Scientist: A phenylalanine sits next to a histidine on a helical face of our target, a histidine kinase from Paracoccaceae, possibly just one domain of it. The binder is a nanobody.

The target sequence is: MIDWTRVLELREEVGQSEFAPVLELFMDEVEEIVMRLSRDDPAKLARDLHFLKGSAWNLGFAEFGALCQSSETQTLRGQLAEISIKQIISCYSRSKQLFMRDLARMVDDREGGQAGVA

The starting nanobody is: DVQLVESGGGLVQPGGSLRLSCAASGFTFSDYTMGWFRQAPGKEREFIGSIIGRRGYIFYAVSEKGRFTISRDNSKNTLYLQMNSLRPEDTAVYYCAAADYLPVGKGYDYWGQGTLVTVSS

The predicted pose of the binder on its target:
């Protein structure tokens, strides 16, 4: 599920002209980490999941952020068998598909809105 | 442990320039998003700008109009704020902040202690 209220807040934070570049940057950075997730190094996995959690919430990927949070907690508790890298990747992919499908419609109001001061 | 230490503050005359530094340690510097904030006496903390993610995209607050420049030197683990054409209203404590994810104008987890900039004749 996408938190569109948060997505619109992000647009106000960065301004209309910077919104698309910032979204592209966020998704490129997130995807590079998602595509390299591994249980081989639990400390690195915990750091990667923490990064994904915070970035997902800032982007409005609420469901993906929650999965990253629960997976981070499990990693820190040594419960690596409970973590499905495939589920994490699938959740991101679905979140991105929903986001990209609806983004154009949701940003149509950018012409009537002005970015607020951050 | 993540540590951020600002420096370079001081007393400067109106119209002057000052470069602030933020020395960072305890993390892979180029992987973090870092930002500059300031807080004038009696006012809320104000976002100035940030350098976002590994690609180092530089973003300034909507209200910021070209007097301040953000840069970083990954080889020295240092973030900079170059401030030009300073005015008395720029008097504030200046903070750097960091996160190991992608915040923009809010949501930073790590903060320095601040460095005082006083702009006065």
């Amino acid at each position: 599920m996408i938190d569109w209220t948060r997505v619109l807040e992000l647009r106000e934070e960065v301004g209309q002209s910077e919104f698309a570049p910032v979204l592209e940057l966020f998704m490129d950075e997130v995807e590079e980490i998602v595509m390299r997730l591994s249980r081989d190094d639990p400390a690195k996995l915990a750091r990667d999941l923490h990064f994904l959690k915070g970035s997902a919430w800032n982007l409005g990927f609420a469901e993906f952020g929650a999965l990253c949070q629960s997976s981070e907690t499990q990693t820190l508790r040594g419960q690596l068998a409970e973590i499905s890298i495939k589920q994490i990747i699938s959740c991101y992919s679905r979140s991105k598909q929903l986001f990209m499908r609806d983004l154009a419609r949701m940003v149509d109001d950018r012409e009537g809105g002005q970015a607020g001061v951050a | 442990d993540v540590q951020l230490v600002e420096s370079g503050g001081g007393l400067v005359q109106p119209g002057g320039s000052l470069r602030l530094s933020c020395a960072a340690s305890g993390f892979t510097f180029s992987d973090y998003t870092m930002g500059w904030f300031r807080q004038a006496p009696g006012k809320e903390r104000e976002f100035i700008g940030s350098i976002i993610g590994r690609r180092g995209y530089i973003f300034y607050a909507v209200s910021e109009k070209g007097r301040f420049t953000i840069s970083r030197d990954n080889s020295k683990n240092t973030l900079y704020l170059q401030m030009n054409s300073l005015r008395p209203e720029d008097t504030a404590v200046y903070y750097c902040a960091a996160a190991d994810y992608l915040p923009v104008g809010k949501g930073y987890d790590y903060w320095g202690q601040g460095t005082l900039v006083t702009v006065s004749s």

How do they meet?

Colleague: That residue is target Phe51, and the nanobody's CDR3 loop rests Tyr101 and Leu102 against it. CDR2 lies along the helix bearing target Leu25, Phe26 and Glu29. Numbering runs sequentially along each chain, without an antibody scheme. All structures here are modelled, and the effects on binding are computed from them rather than measured. Each step is compared with the baseline, the best design so far.

Scientist: What does I52L in CDR2 do?

Colleague: Predicted binding is unchanged. Isoleucine touches target Leu25 and Phe26; leucine keeps Leu25 and trades Phe26 for Val22, apparently an even exchange of hydrophobic neighbours. A tie is not carried forward, so the starting design remains the baseline.

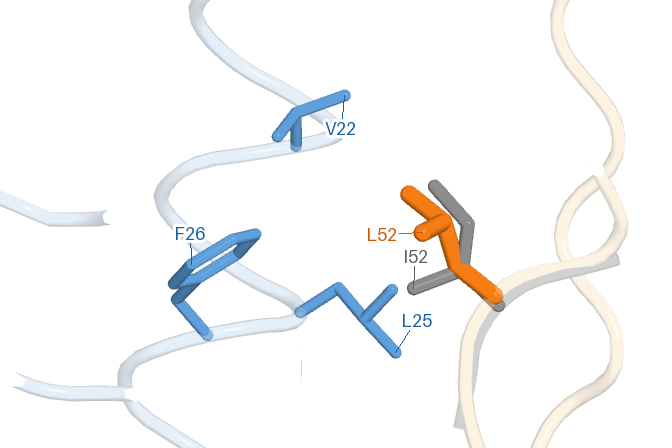
I52L is shown with the old side chain gray, the new one orange, and target Val22, Leu25 and Phe26 blue. The close-ups each come from a single predicted structure, whose polar contacts are dashed; the text follows the consensus of the predictions, so the two can differ.

Scientist: And R55S, in the same loop?

Colleague: It ranks about the same. Arginine lies against target Leu25 and forms salt bridges with Asp28 and Glu29, whereas serine hardly reaches the surface. Those bridges may add little because water competes for the charges.

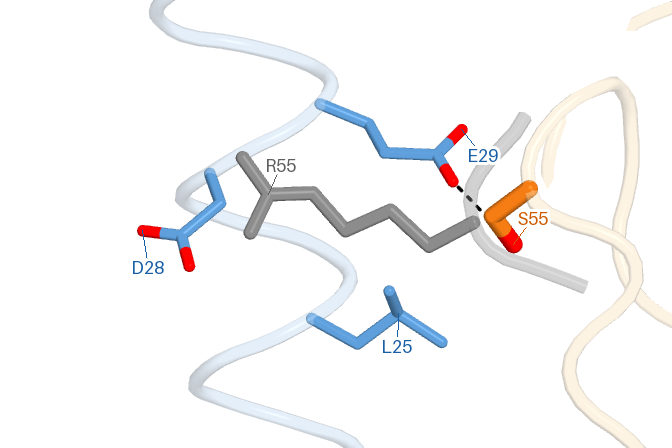
R55S appears beside target Leu25, Asp28 and Glu29.

Scientist: What about a ring there, R55Y?

Colleague: Computed binding holds level. Tyrosine gives up the salt bridges and leans on target Leu25 and Glu29. This baseline does not seem to need a charge at position 55.

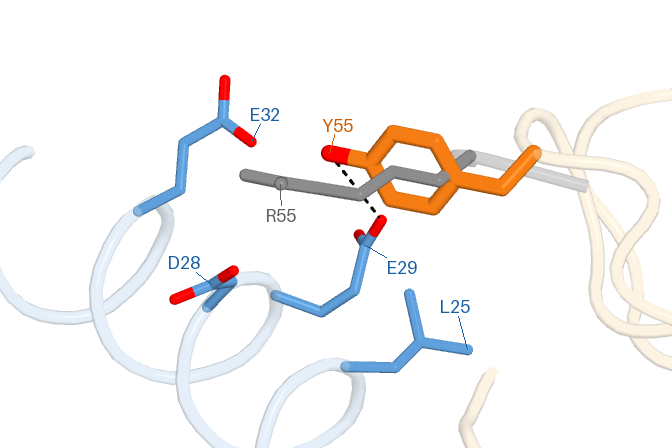
R55Y is drawn with target Leu25, Asp28, Glu29 and Glu32.

Scientist: The next step pairs Y101I and K106I in CDR3. What happens?

Colleague: Predicted affinity is lower. The pair removes the ring lying on target Phe51, Gly54 and Ser55, and a lysine that bridges to target Glu9 while sitting near the like charge of Arg6. The variant cannot be placed reliably, and neither mutation can be blamed alone.

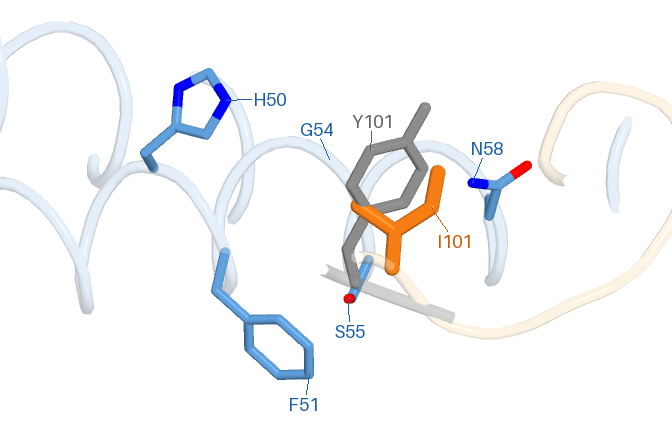
Y101I is shown near target Phe51, Gly54 and Ser55.

Scientist: How do F59L in CDR2 and D100E in CDR3 fare together?

Colleague: They leave predicted binding where it is. Phe59 touches target Val14, and leucine adds Glu18 and Val22. Meanwhile, Asp100's hydrogen bond to target His50 becomes simple contact with the longer glutamate. Each mutation preserves its position's general chemistry, which may explain the tolerance.

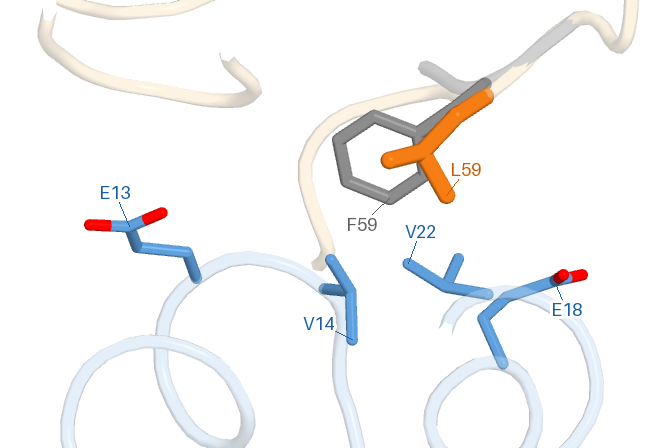
F59L appears with target Val14, Glu18 and Val22.

Scientist: And G53K in CDR2 with D100S?

Colleague: The ranking is essentially unmoved. Glycine only grazes target Glu29, while lysine reaches Phe51; serine loses the hydrogen bond to target His50. Either both effects are minor or they cancel.

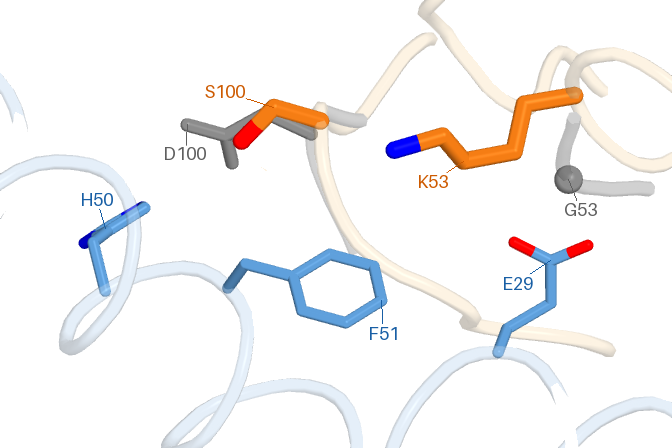
G53K and D100S are drawn with target Glu29, His50 and Phe51.

Scientist: What does Y101G do alone?

Colleague: Computed binding goes down. Glycine leaves no side chain to cover target Phe51, Gly54 and Ser55, and no dependable binding mode emerges. A helical glycine such as target Gly54 leaves a shallow hollow, which plausibly suits a flat ring.

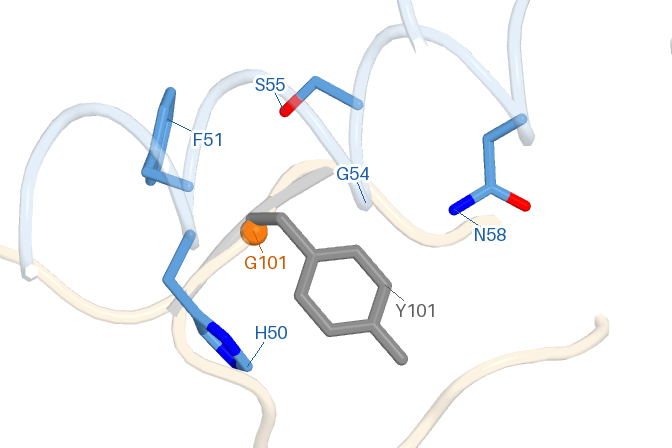
Y101G is shown beside target Phe51, Gly54 and Ser55.

Scientist: What about F59N?

Colleague: It ranks worse. The ring on target Val14 gives way to a polar amide, whose contacts are uncertain. Since leucine is tolerated in the earlier pair, I infer that this position needs hydrophobic character more than a ring.

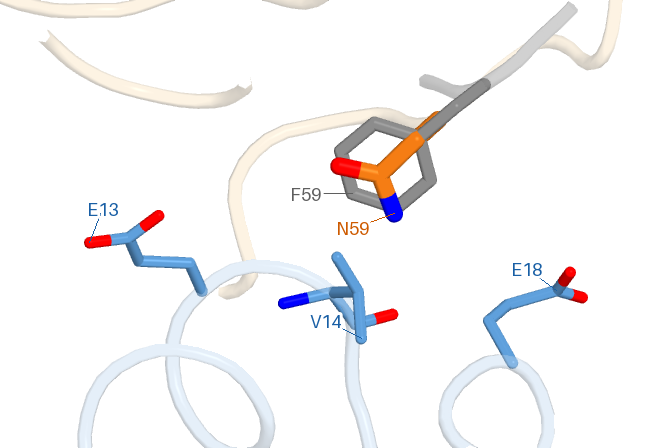
F59N appears near target Glu13, Val14 and Glu18.

Scientist: And D100R together with Y101L?

Colleague: Predicted binding is greatly reduced. The acid bonded to target His50 becomes a long cation, and the ring on target Phe51 disappears. Charge reversal may compound the ring's loss, but their shares are unknown and the new complex is uncertain.

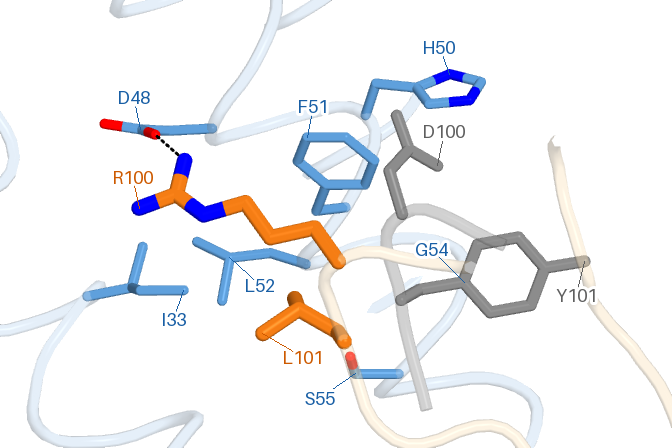
D100R and Y101L are shown with target Asp48, His50, Phe51 and Gly54.

Scientist: How does G53D compare?

Colleague: Predicted affinity is about equal. Where glycine scarcely meets target Glu29, aspartate brings a like charge close. Repulsion might be expected, so the contacts do not explain this tolerance.

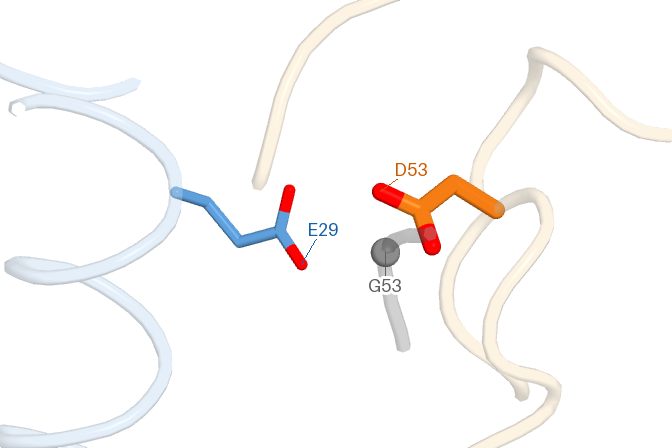
G53D is drawn beside target Glu29.

Scientist: What happens with Y101R?

Colleague: Predicted binding is reduced. Tyrosine's fit over target Phe51, Gly54 and Ser55 has no convincing replacement in the model. Arginine is large but flexible and charged, suggesting that bulk alone is insufficient here.

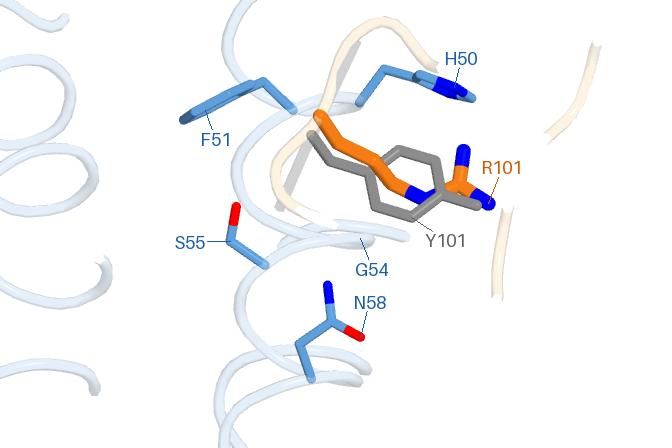
Y101R appears with target His50, Phe51, Gly54 and Ser55.

Scientist: Back in CDR2, what about I52Y?

Colleague: Computed binding stays much the same. Tyrosine meets target Leu25 and Phe26 just as isoleucine does. This position seems to accept several shapes that offer nonpolar surface.

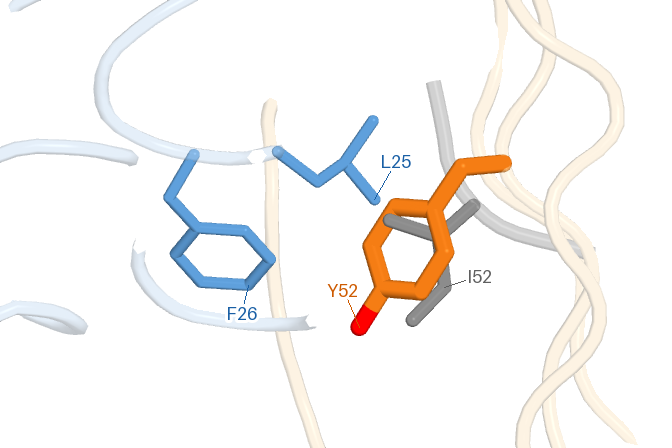
I52Y is shown against target Leu25 and Phe26.

Scientist: And I52Y combined with L102Y?

Colleague: That pair ranks worse. Because I52Y alone is neutral, L102Y is the likely cause. Leucine fits among target Phe26, Glu29, Phe51 and Ser55, with a backbone hydrogen bond to Ser55. Tyrosine may be too bulky for that space, though its placement is unresolved.

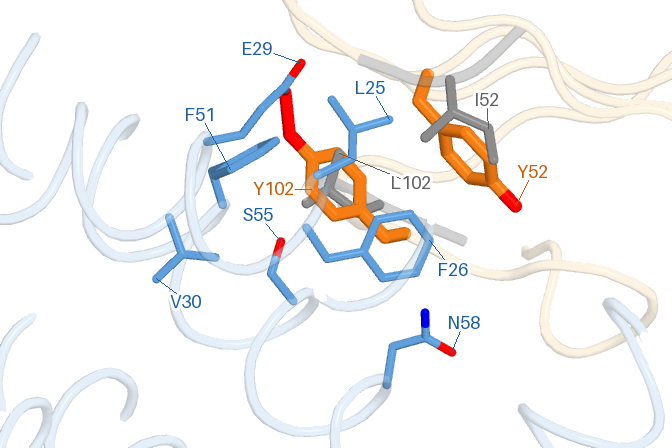
I52Y and L102Y are drawn with target Leu25, Phe26, Phe51 and Ser55.

Scientist: What do Y101N and K106Y give?

Colleague: Lower predicted affinity. The ring over target Gly54 and the salt bridge to target Glu9 are both removed, with no trustworthy new arrangement. This fits the other Tyr101 replacements, although K106Y may contribute.

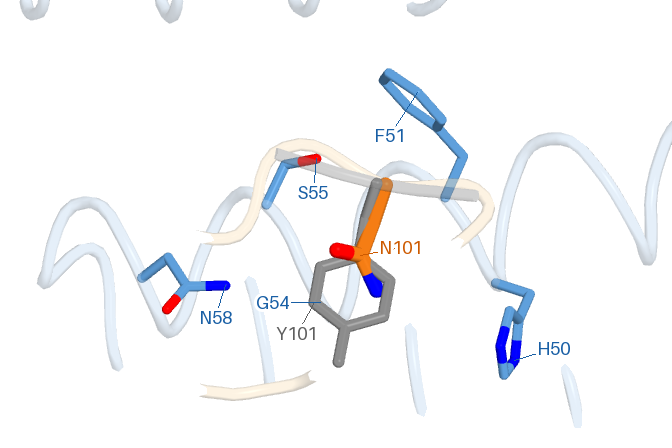
Y101N appears beside target Phe51, Gly54 and Ser55.

Scientist: What about G105A in CDR3?

Colleague: Computed binding goes up, and this becomes the baseline. Glycine only brushes target Glu13; alanine rests against it and makes a backbone hydrogen bond. Binder Lys106 also gains a backbone bond to Glu13 while losing its bridge to Glu9, and binder Leu102 gains one to target Asn58. The methyl group may both add contact and steady the loop.

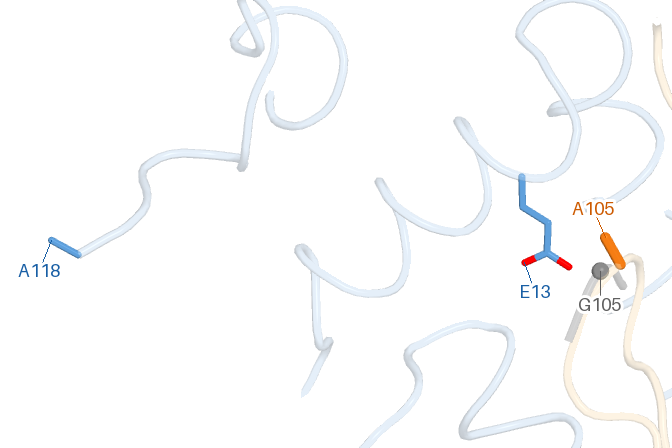
G105A is shown with target Glu13 and Ala118.

Scientist: On that baseline, how do G53L and R55S fare?

Colleague: Predicted binding is reduced. Leucine reaches target Phe51, which glycine does not, but serine loses Arg55's interactions in this baseline: a backbone hydrogen bond to target Glu29 and salt bridges with Glu29 and Glu32. Binder Arg54 gains a bridge to Glu29, while Lys106 loses its bond to target Glu13. R55S is neutral alone on the starting design, but the baseline has changed, so either mutation could be responsible.

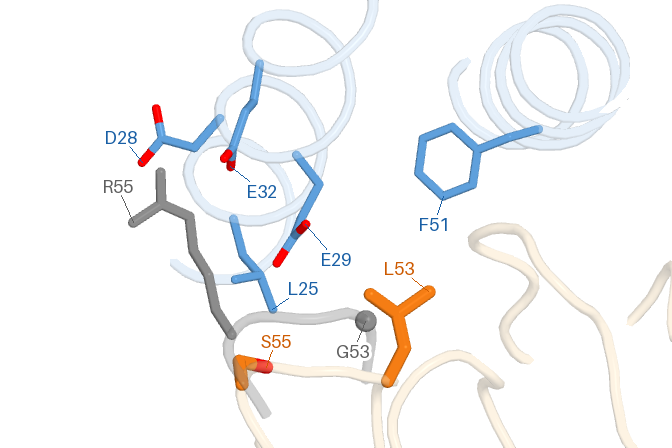
G53L and R55S appear with target Leu25, Glu29, Glu32 and Phe51.

Scientist: And R54Y in CDR2 with V104M in CDR3?

Colleague: Computed binding goes down sharply. Arg54 makes a backbone hydrogen bond to target Glu29, despite lying near the positive Arg36, and Val104 nestles against target Val14 and Phe26. Methionine might crowd that patch, or tyrosine might disturb CDR2; the model is too uncertain to tell.

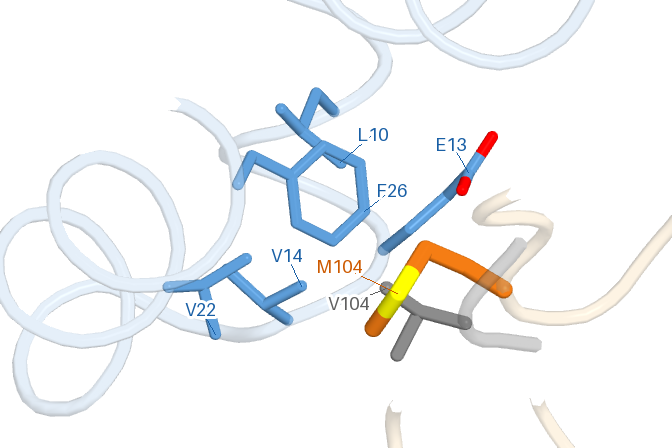
V104M is drawn among target Leu10, Val14, Val22 and Phe26.

Scientist: What does L102I do?

Colleague: It ranks worse. Isoleucine keeps leucine's contacts with target Phe26, Glu29, Phe51 and Ser55, but the backbone bond to Asn58 disappears, as does binder Lys106's bond to target Glu13. Branching nearer the backbone may shift the loop.

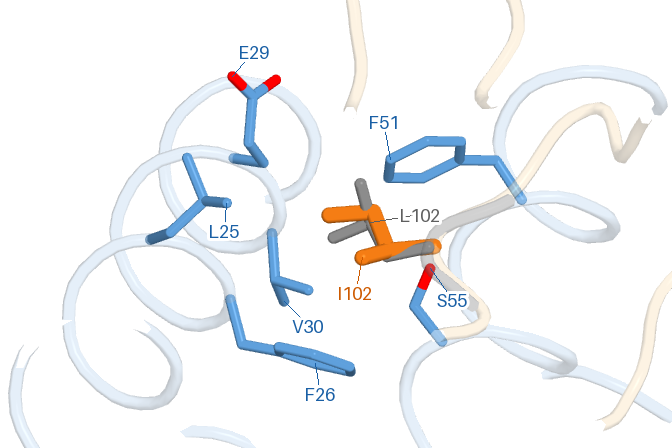
L102I is shown among target Phe26, Glu29, Phe51 and Ser55.

Scientist: And S30I in CDR1 with P103A in CDR3?

Colleague: Predicted affinity is much higher, and both are kept. Position 30 has no consistent target contact before or after, and alanine, like proline, only skims target Phe26 and Asn58. The contacts do not explain the gain. Removing proline's constraint might let CDR3 settle, but neither mutation is tested alone.

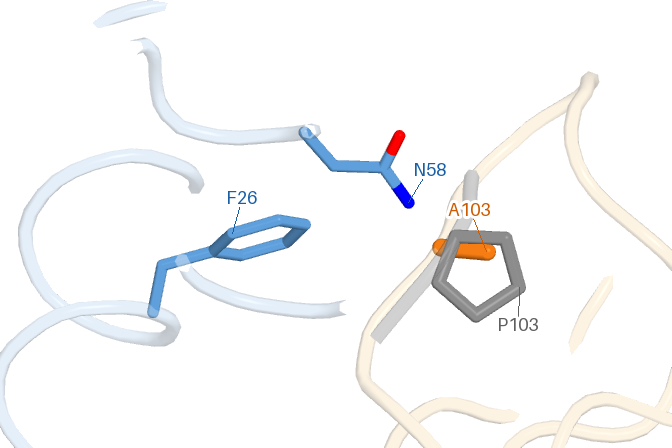
P103A appears near target Phe26 and Asn58.

Scientist: Which design ranks best overall?

Colleague: The one carrying S30I, P103A and G105A, with a confidently modelled interface and predicted binding far above the start: DVQLVESGGGLVQPGGSLRLSCAASGFTFIDYTMGWFRQAPGKEREFIGSIIGRRGYIFYAVSEKGRFTISRDNSKNTLYLQMNSLRPEDTAVYYCAAADYLAVAKGYDYWGQGTLVTVSS

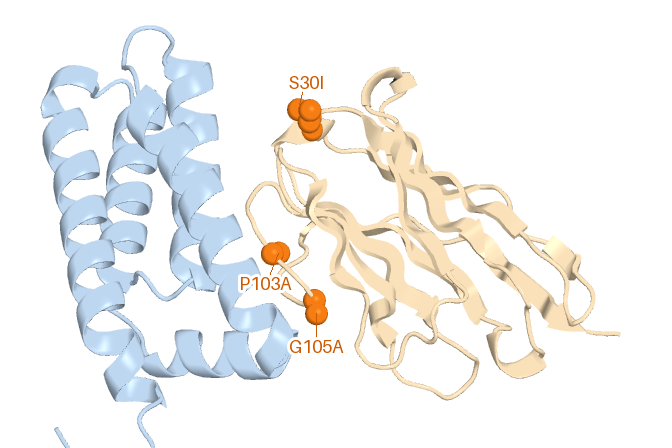
The whole final complex shows the target in pale blue and the binder in pale orange, with the side chains from S30I, P103A and G105A as orange spheres.

Scientist: So what does this target want from a binder?

Colleague: The predictions favor a CDR3 with Tyr101 lying over target Phe51 and Gly54, Leu102 between target Phe26 and Phe51, and backbone hydrogen bonds to target Ser55, Asn58 and Glu13. They favor alanine at binder position 105, and Ile30 with Ala103 as a pair. Target Val14 is covered by the binder's Val104 and a hydrophobic residue at 59. CDR2 also supplies Tyr57, hydrogen-bonded to target Glu18, and Arg54 and Arg55 along target Glu29.

Binder positions 52, 53 and 55 tolerate the single mutations tried on the starting design, without gain. The predictions argue against replacing Tyr101, enlarging or rebranching Leu102, putting a small polar residue at 59, and combining G53L with R55S or R54Y with V104M.